# Fitting a minibinder to a bacterial monooxygenase

An arginine reaches out from a helix of a bacterial antibiotic biosynthesis monooxygenase, its positive charge at the tip of a long, flexible chain. Nearby lie a second arginine, aromatic rings and a proline-rich loop. This is the site facing our 92-residue minibinder.

The target sequence: MILEVAHIKTHAERESEFEEAMRQAAPILMASAGYIGHDIHRCVENPSQYILFVRWQTLEDHMQGFRGSSAFTQWRAILNPHFAEPPQVLHYNQTHAFGQKA

The starting binder: SERERALEEFIREIRRIREAFERGEIDFREAYRLVSAIKRRLPELKDKDLEWDFEVLLQYAALRDEKFRQTFIDYMSMTEEALREALRRARQ

Predicted starting complex, target first:
Amino acid sequence: MILEVAHIKTHAERESEFEEAMRQAAPILMASAGYIGHDIHRCVENPSQYILFVRWQTLEDHMQGFRGSSAFTQWRAILNPHFAEPPQVLHYNQTHAFGQKA
Amino acid sequence: SERERALEEFIREIRRIREAFERGEIDFREAYRLVSAIKRRLPELKDKDLEWDFEVLLQYAALRDEKFRQTFIDYMSMTEEALREALRRARQ
């Protein structure tokens, strides 16, 4: 499992529009091979900033599979109008997992 | 026009980077540096899809992972074609 972390900056005072666009785009991502799950979080200190977490079975599922598919084109078409700049993306391996609450 | 001239230059630059990378003349680190230089000038075009394409190129170069070597090369070719399409539209 690999964690994709995308840092997103949106246009100020249009957070609802972006959040609705992300909801509309979710099925496209969810249908991708190797997809496990995703969450999106709005920054408390800077409301037009978000972090998107996407869990993939492999780095290749994201960077070759999804990125090379028509699904990525559809994903970008829905979301790119809402971004003030392209998302900054890194990938993380989990080193530890501590304390889980239900 | 200025837009057409900029697009022509970006096409030449990305082609040079891709060809040098394919021949092993530059590595991922140098490709990152050169692509970054183009990306800094892209906002003048006001083309958000091209801006995203160049960010993706930087993401491949930053991985510095030979598993994605051909994928990076292919994405550079796709980006060159996107620039050529933008140029064709600008000339109409």

All structures and binding effects here are computed, and none has been measured.

The binder meets the target with its third helix, the following loop and part of its fourth helix. Each candidate makes two replacements in the binder and is compared with the best design so far.

## 1. What do Val56 to Arg and Tyr60 to Trp do?

They are predicted to weaken binding greatly. Both sit on the third helix. Val56 packs against the target's Arg67, whereas Arg56 hydrogen-bonds to its backbone, plausibly bringing like charges too close. Trp60 still rests on the target's Met63 and reaches Gln64, but loses the tyrosine's hydrogen bond to the Met63 backbone.

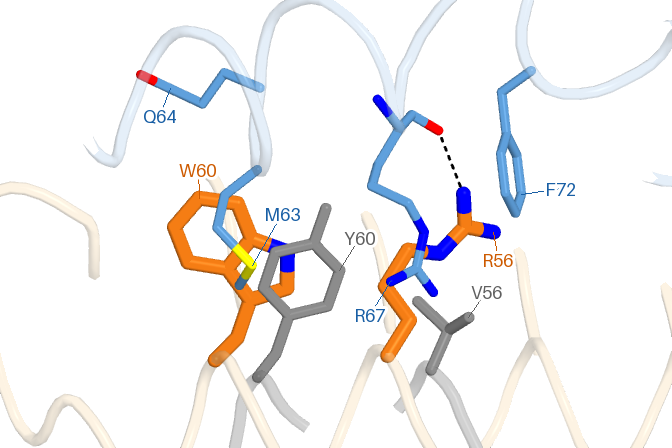
Tyr60 to Trp and Val56 to Arg near the target's Met63 and Arg67, with old side chains gray, new ones orange and target residues blue. These views use one predicted model apiece and draw its polar contacts as dashes; the text counts only contacts that most of the models share.

## 2. How about Glu51 to Asp with Phe68 to Asn?

Predicted binding weakens sharply. Position 51 only grazes the target's Pro86 with either acid. In the binder's loop, however, Phe68 lies across the target's Leu59, Glu60, Met63 and Gln64, and the small, polar asparagine hardly reaches that patch. The lost packing is the likelier cause.

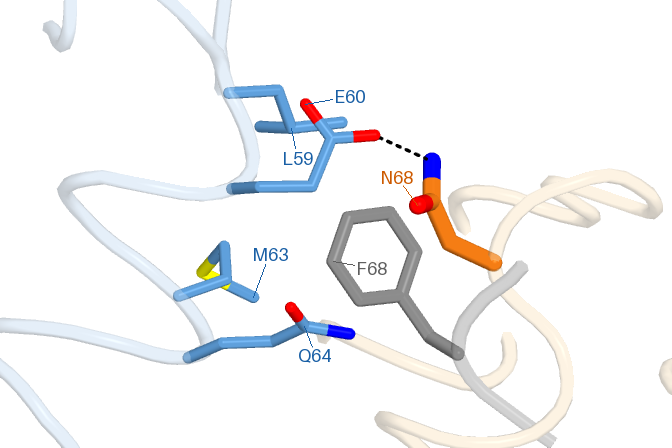
Phe68 to Asn beside the target's Leu59, Glu60, Met63 and Gln64.

## 3. What follows from Lys48 to Ser and Val56 to Ile?

This pair is predicted to strengthen binding, and both replacements carry forward. Ser48 hydrogen-bonds to the target's Asn80, giving up the lysine's bonds to the backbone of Asn80 and Phe83. Ile56 keeps valine's contact with the target's Arg67 and extends to Phe72. The extra carbon may fill this hydrophobic spot better, though neither replacement is tested alone.

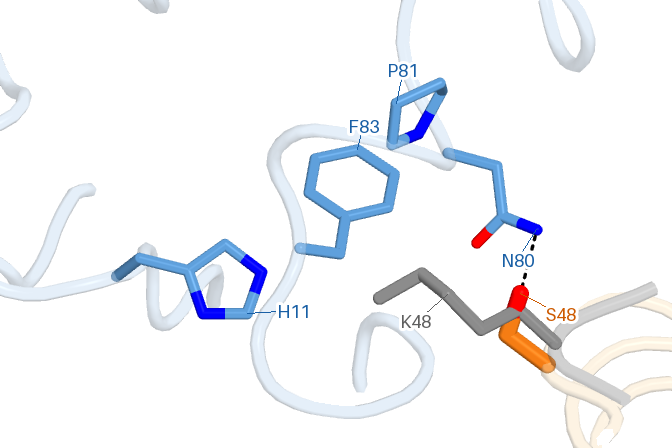
Lys48 to Ser near the target's Asn80, Pro81 and Phe83.

## 4. Where do Ile56 to Asp and Thr71 to Gln lead?

They lead to much weaker predicted binding. Asp56 forms salt bridges with the target's Arg67 and Arg76 but abandons the packing on Arg67 and Phe72, while the binder's Asp49 loses its hold on Arg76. On the fourth helix, Gln71 lacks threonine's hydrogen bond to the target's Gln64. The new charge pairs apparently cannot cover these losses.

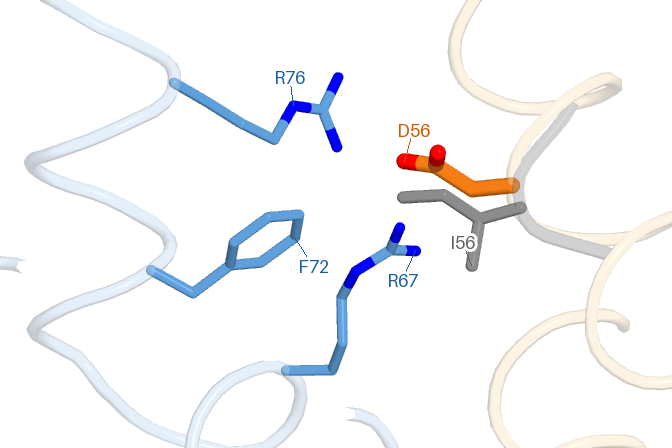
Ile56 to Asp among the target's Arg67, Phe72 and Arg76.

## 5. What happens with Glu55 to Tyr and Leu63 to Lys?

Binding is predicted to weaken severely, and the binder can no longer be placed reliably. Beforehand, Glu55 rests on the target's Pro86 and Leu63 on its Leu59. A bulky ring by the proline or a charge by the leucine could be responsible, but there are no dependable contacts to consult.

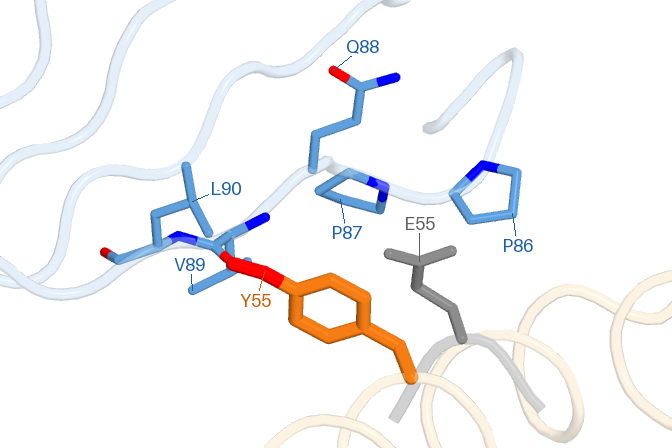
Glu55 to Tyr beside the target's Pro86, Pro87 and Gln88.

## 6. And Leu63 to Phe with Tyr75 to Arg?

The prediction is a large weakening of binding. Phe63 keeps the contact with the target's Leu59 and adds Met63. On the fourth helix, Tyr75 only brushes the target's Phe72 and Arg76, while Arg75 hydrogen-bonds to its Arg67 backbone. These gains don't explain the outcome, though extra positive charge near the arginines may contribute.

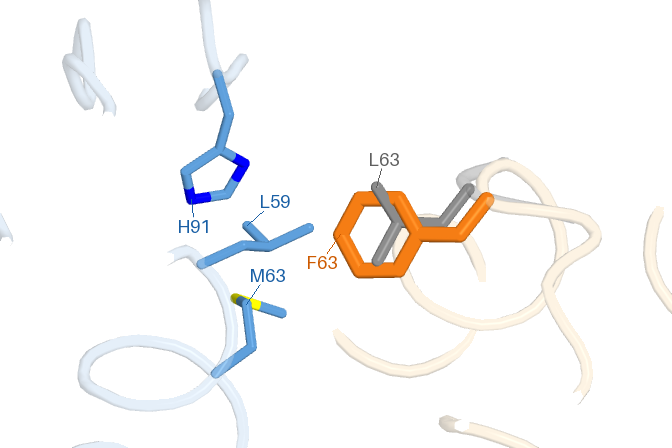
Leu63 to Phe near the target's Leu59, Met63 and His91.

## 7. How do Leu50 to Gln and Gln59 to Lys fare?

Predicted binding becomes far weaker, with no trustworthy docked arrangement. Leu50 has little contact with the target's Arg76 to lose. Gln59, though, hydrogen-bonds to the target's Arg67 and packs on Val89 in a strand, so a lysine there might be repelled by the arginine.

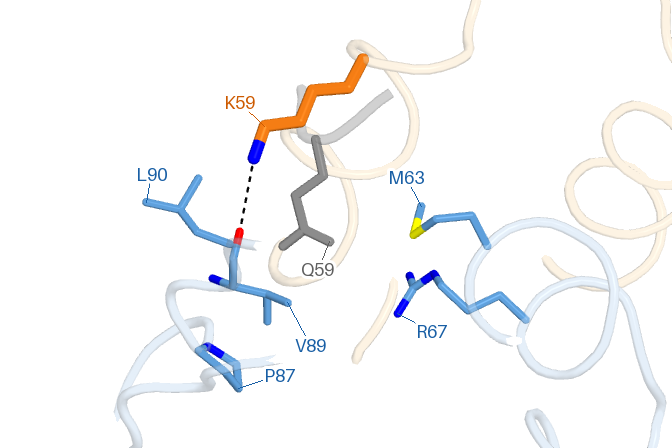
Gln59 to Lys near the target's Met63, Arg67 and Val89.

## 8. What comes of Tyr60 to Glu and Phe68 to Tyr?

Together they are predicted to weaken binding substantially. The new glutamate still touches the target's Met63 but loses the hydrogen bond to its backbone. Tyr68 keeps the target's Leu59 and Glu60 while letting go of Met63 and Gln64. Both replacements seem to loosen the grip on the same helix.

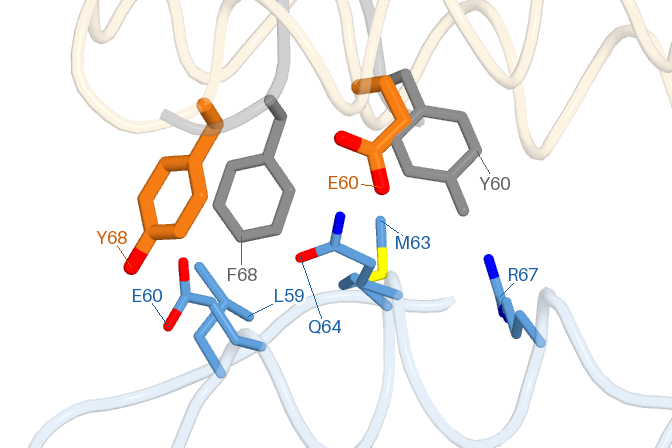
Phe68 to Tyr and Tyr60 to Glu by the target's Leu59, Glu60, Met63 and Gln64.

## 9. What about Ile56 to Gln and Leu63 to Arg?

Modelled binding weakens drastically, and the binder's position becomes uncertain. Ile56 packs on the target's Arg67 and Phe72, and Leu63 on its Leu59. Making both polar probably removes useful hydrophobic contact, since polar groups pay a price for leaving water.

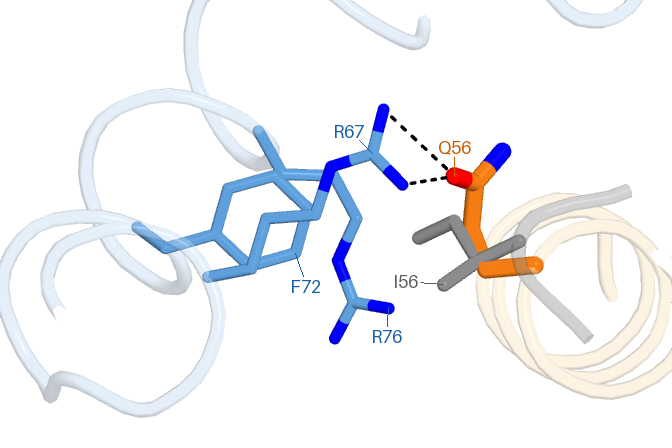
Ile56 to Gln among the target's Arg67, Phe72 and Arg76.

## 10. What is the effect of Glu51 to Met and Glu55 to Asn?

They are predicted to weaken binding, though less than the earlier setbacks. Met51, like the glutamate, scarcely meets the target's Pro86. Glu55 does pack on that proline, but the shorter Asn55 only skims it, Pro87 and Gln88. Lost reach may matter, as may removing negative charge opposite a site with prominent arginines.

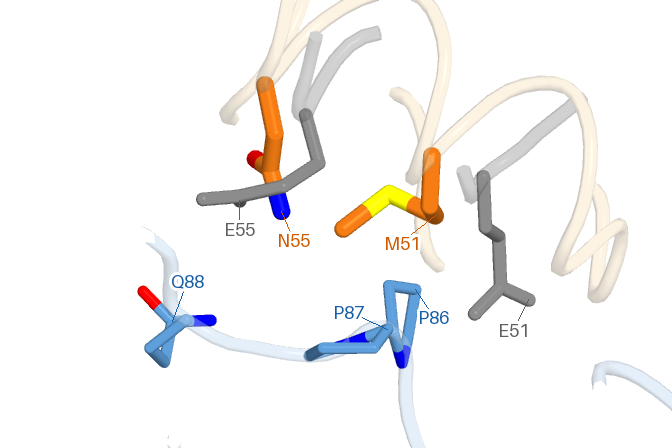
Glu55 to Asn and Glu51 to Met beside the target's Pro86, Pro87 and Gln88.

## 11. How does Glu51 to Gln go with Phe68 to Tyr?

Binding is expected to weaken markedly. Gln51 now packs on the target's Pro86, and Tyr68 covers the same patch as phenylalanine. The binder's Asp49 loses a backbone hydrogen bond and Gln59 shifts on the target's Val89, but the contacts hardly explain so large a drop. Tyrosine's hydroxyl may be awkward to accommodate.

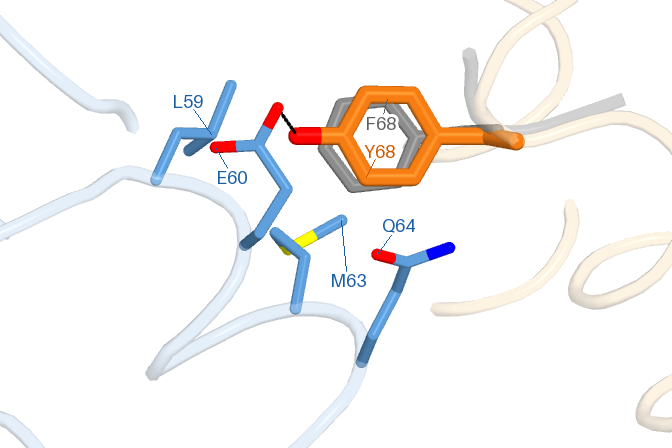
Phe68 to Tyr against the target's Leu59, Glu60, Met63 and Gln64.

## 12. What do Ile56 to Glu and Phe68 to Val bring?

They bring a steep weakening of predicted binding. Glu56 preserves the packing on the target's Arg67 and Phe72 and adds a salt bridge to Arg67. Val68, however, leaves the phenylalanine's patch almost bare, and the binder's Asp65 ends up near the like-charged target Glu60. Hydrophobicity without size appears insufficient at position 68.

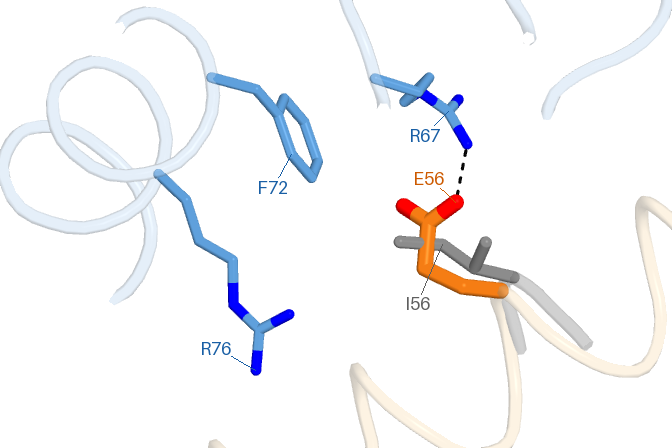
Ile56 to Glu near the target's Arg67, Phe72 and Arg76.

## 13. What changes with Glu55 to His and Thr71 to Ser?

The pair is predicted to weaken binding considerably. His55 stays on the target's Pro86 and gains a hydrogen bond to the Pro87 backbone, but lacks glutamate's charge. Ser71 keeps the hydrogen bond to the target's Gln64 yet, without threonine's methyl group, stops packing there. Either loss could contribute.

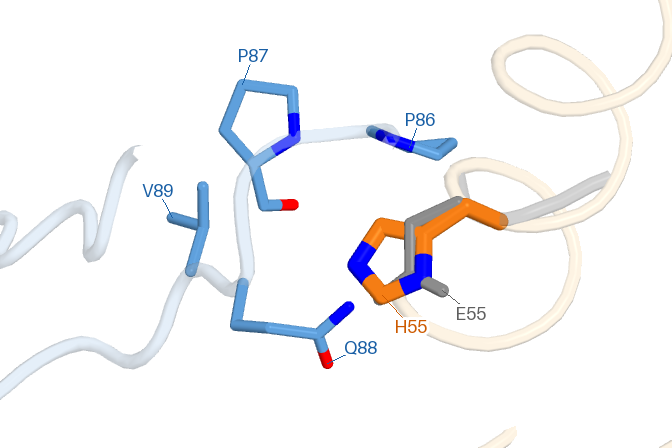
Glu55 to His beside the target's Pro86, Pro87 and Gln88.

## 14. How do Asp49 to Ser and Lys67 to Leu turn out?

Predicted binding is much weaker. Ser49 trades aspartate's salt bridge with the target's Arg76 for a hydrogen bond and loses contact with Asn80. In the loop, Leu67 keeps a backbone hydrogen bond to the target's Gln64 but gives up lysine's packing and salt bridge with Glu60. Both ends of the interface lose contacts, so the cause is unresolved.

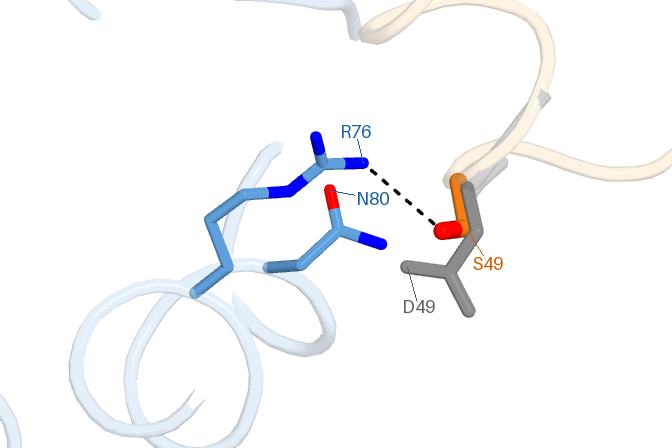
Asp49 to Ser near the target's Arg76 and Asn80.

## 15. What of Ile56 to Asp with Leu63 to Glu?

This candidate is predicted to weaken binding greatly, and it yields no credible placement. Acids replace the side chains that pack on the target's Arg67, Phe72 and Leu59. Negative charge may suit arginine, but it is probably a poor partner for the phenylalanine and leucine.

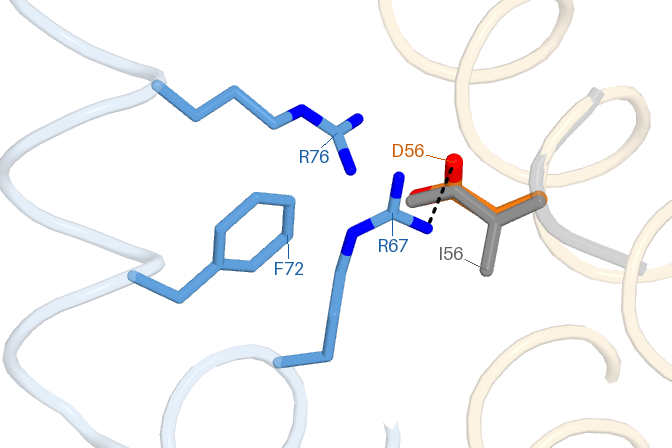
Ile56 to Asp by the target's Arg67, Phe72 and Arg76.

## 16. Where do Gln59 to Val and Lys67 to Leu leave the design?

They leave it with far weaker predicted binding. Val59 packs on the target's Met63, losing glutamine's contact with Val89 and its hydrogen bond to Arg67. Leu67 touches the target's Glu60 but cannot form a salt bridge. Both of these charged target residues lose a polar partner, a plausible cost.

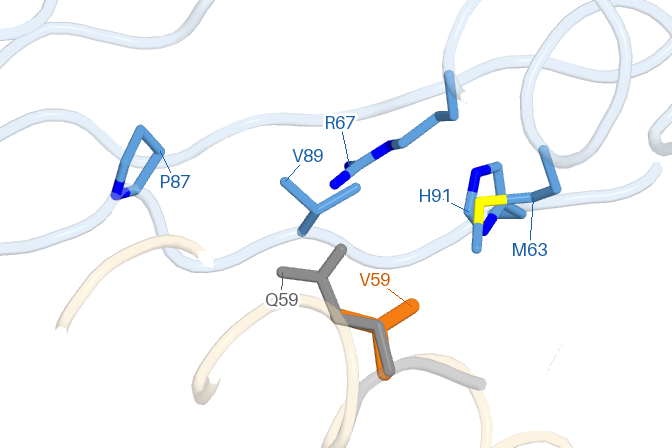
Gln59 to Val near the target's Met63, Arg67 and Val89.

## 17. What results from Gln59 to Lys and Leu63 to Ile?

Computed binding weakens sharply. Ile63 rests on the target's Leu59 just as leucine does. Lys59 packs on the target's Met63 and hydrogen-bonds to the Val89 backbone, dropping the bond to Arg67. That fits repulsion between positive charges, although isoleucine's different branching could also matter.

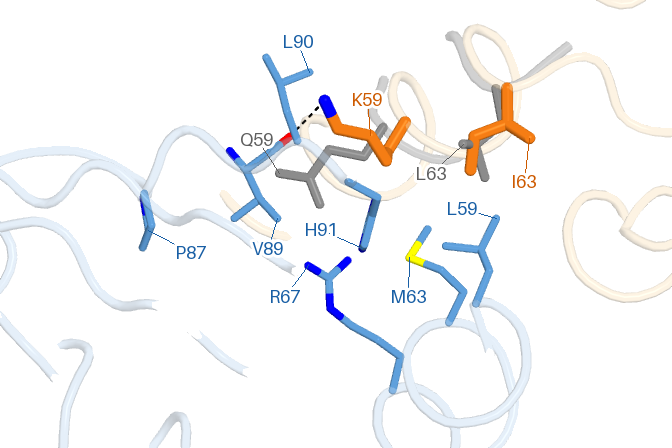
Gln59 to Lys and Leu63 to Ile near the target's Leu59, Met63, Arg67 and Val89.

## 18. What happens with Asp49 to Met and Gln59 to Glu?

They are predicted to strengthen binding, and both are kept. Glu59 turns the hydrogen bond with the target's Arg67 into a salt bridge, while giving up the packing on Val89. Met49 exchanges aspartate's polar bonds with the target's Arg76 and Asn80 for packing against both. The binder's Asp53 still pairs with Arg76, which may make Asp49's charge dispensable. The two contributions cannot be separated.

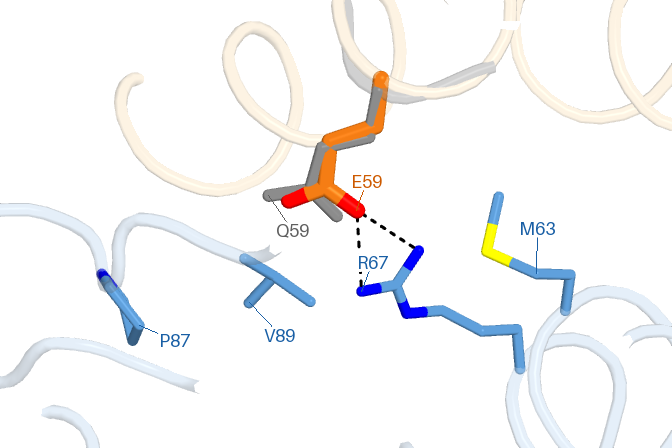
Gln59 to Glu near the target's Met63, Arg67 and Val89.

## What this target wants

The best design overall is candidate 18, carrying Lys48 to Ser, Asp49 to Met, Val56 to Ile and Gln59 to Glu. Its interface is modelled with confidence, and it is predicted to bind more strongly than the start.

The final binder: SERERALEEFIREIRRIREAFERGEIDFREAYRLVSAIKRRLPELKDSMLEWDFEILLEYAALRDEKFRQTFIDYMSMTEEALREALRRARQ

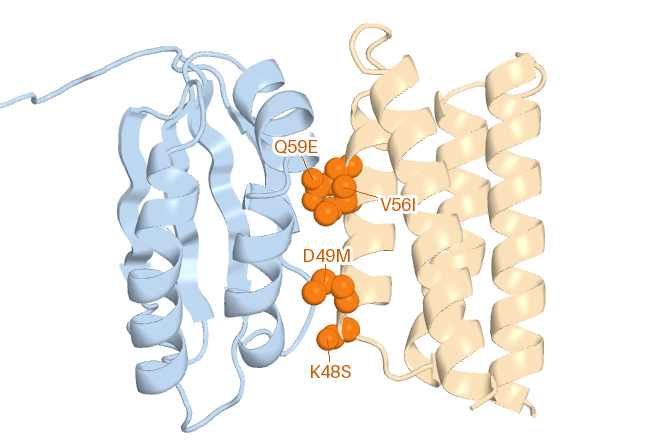
The final complex, with the target pale blue, the binder pale orange and side chains that differ from the start as orange spheres.

Because replacements come in pairs, lessons about single positions are inferences. The predictions favor a hydrophobic spine on the binder: Ile56 against the target's Arg67 and Phe72, Leu63 against Leu59, and Phe68 across Leu59, Glu60, Met63 and Gln64. The binder's Trp52, never replaced, lies among the target's Trp75, Arg76, Asn80, Phe83 and prolines, with Met49 packing nearby.

Around that spine they favor matched charges: binder Glu59 with target Arg67, binder Asp53 with target Arg76, and binder Lys67 with target Glu60. The binder's Ser48, Glu55, Tyr60 and Thr71 add hydrogen bonds to the target's Asn80, Gln88, Met63 backbone and Gln64, respectively.

They disfavor polar or charged side chains at binder positions 56 and 63, positive charge near the target's Arg67, and smaller residues or tyrosine in place of Phe68. A salt bridge appears most useful where it leaves the hydrophobic spine intact.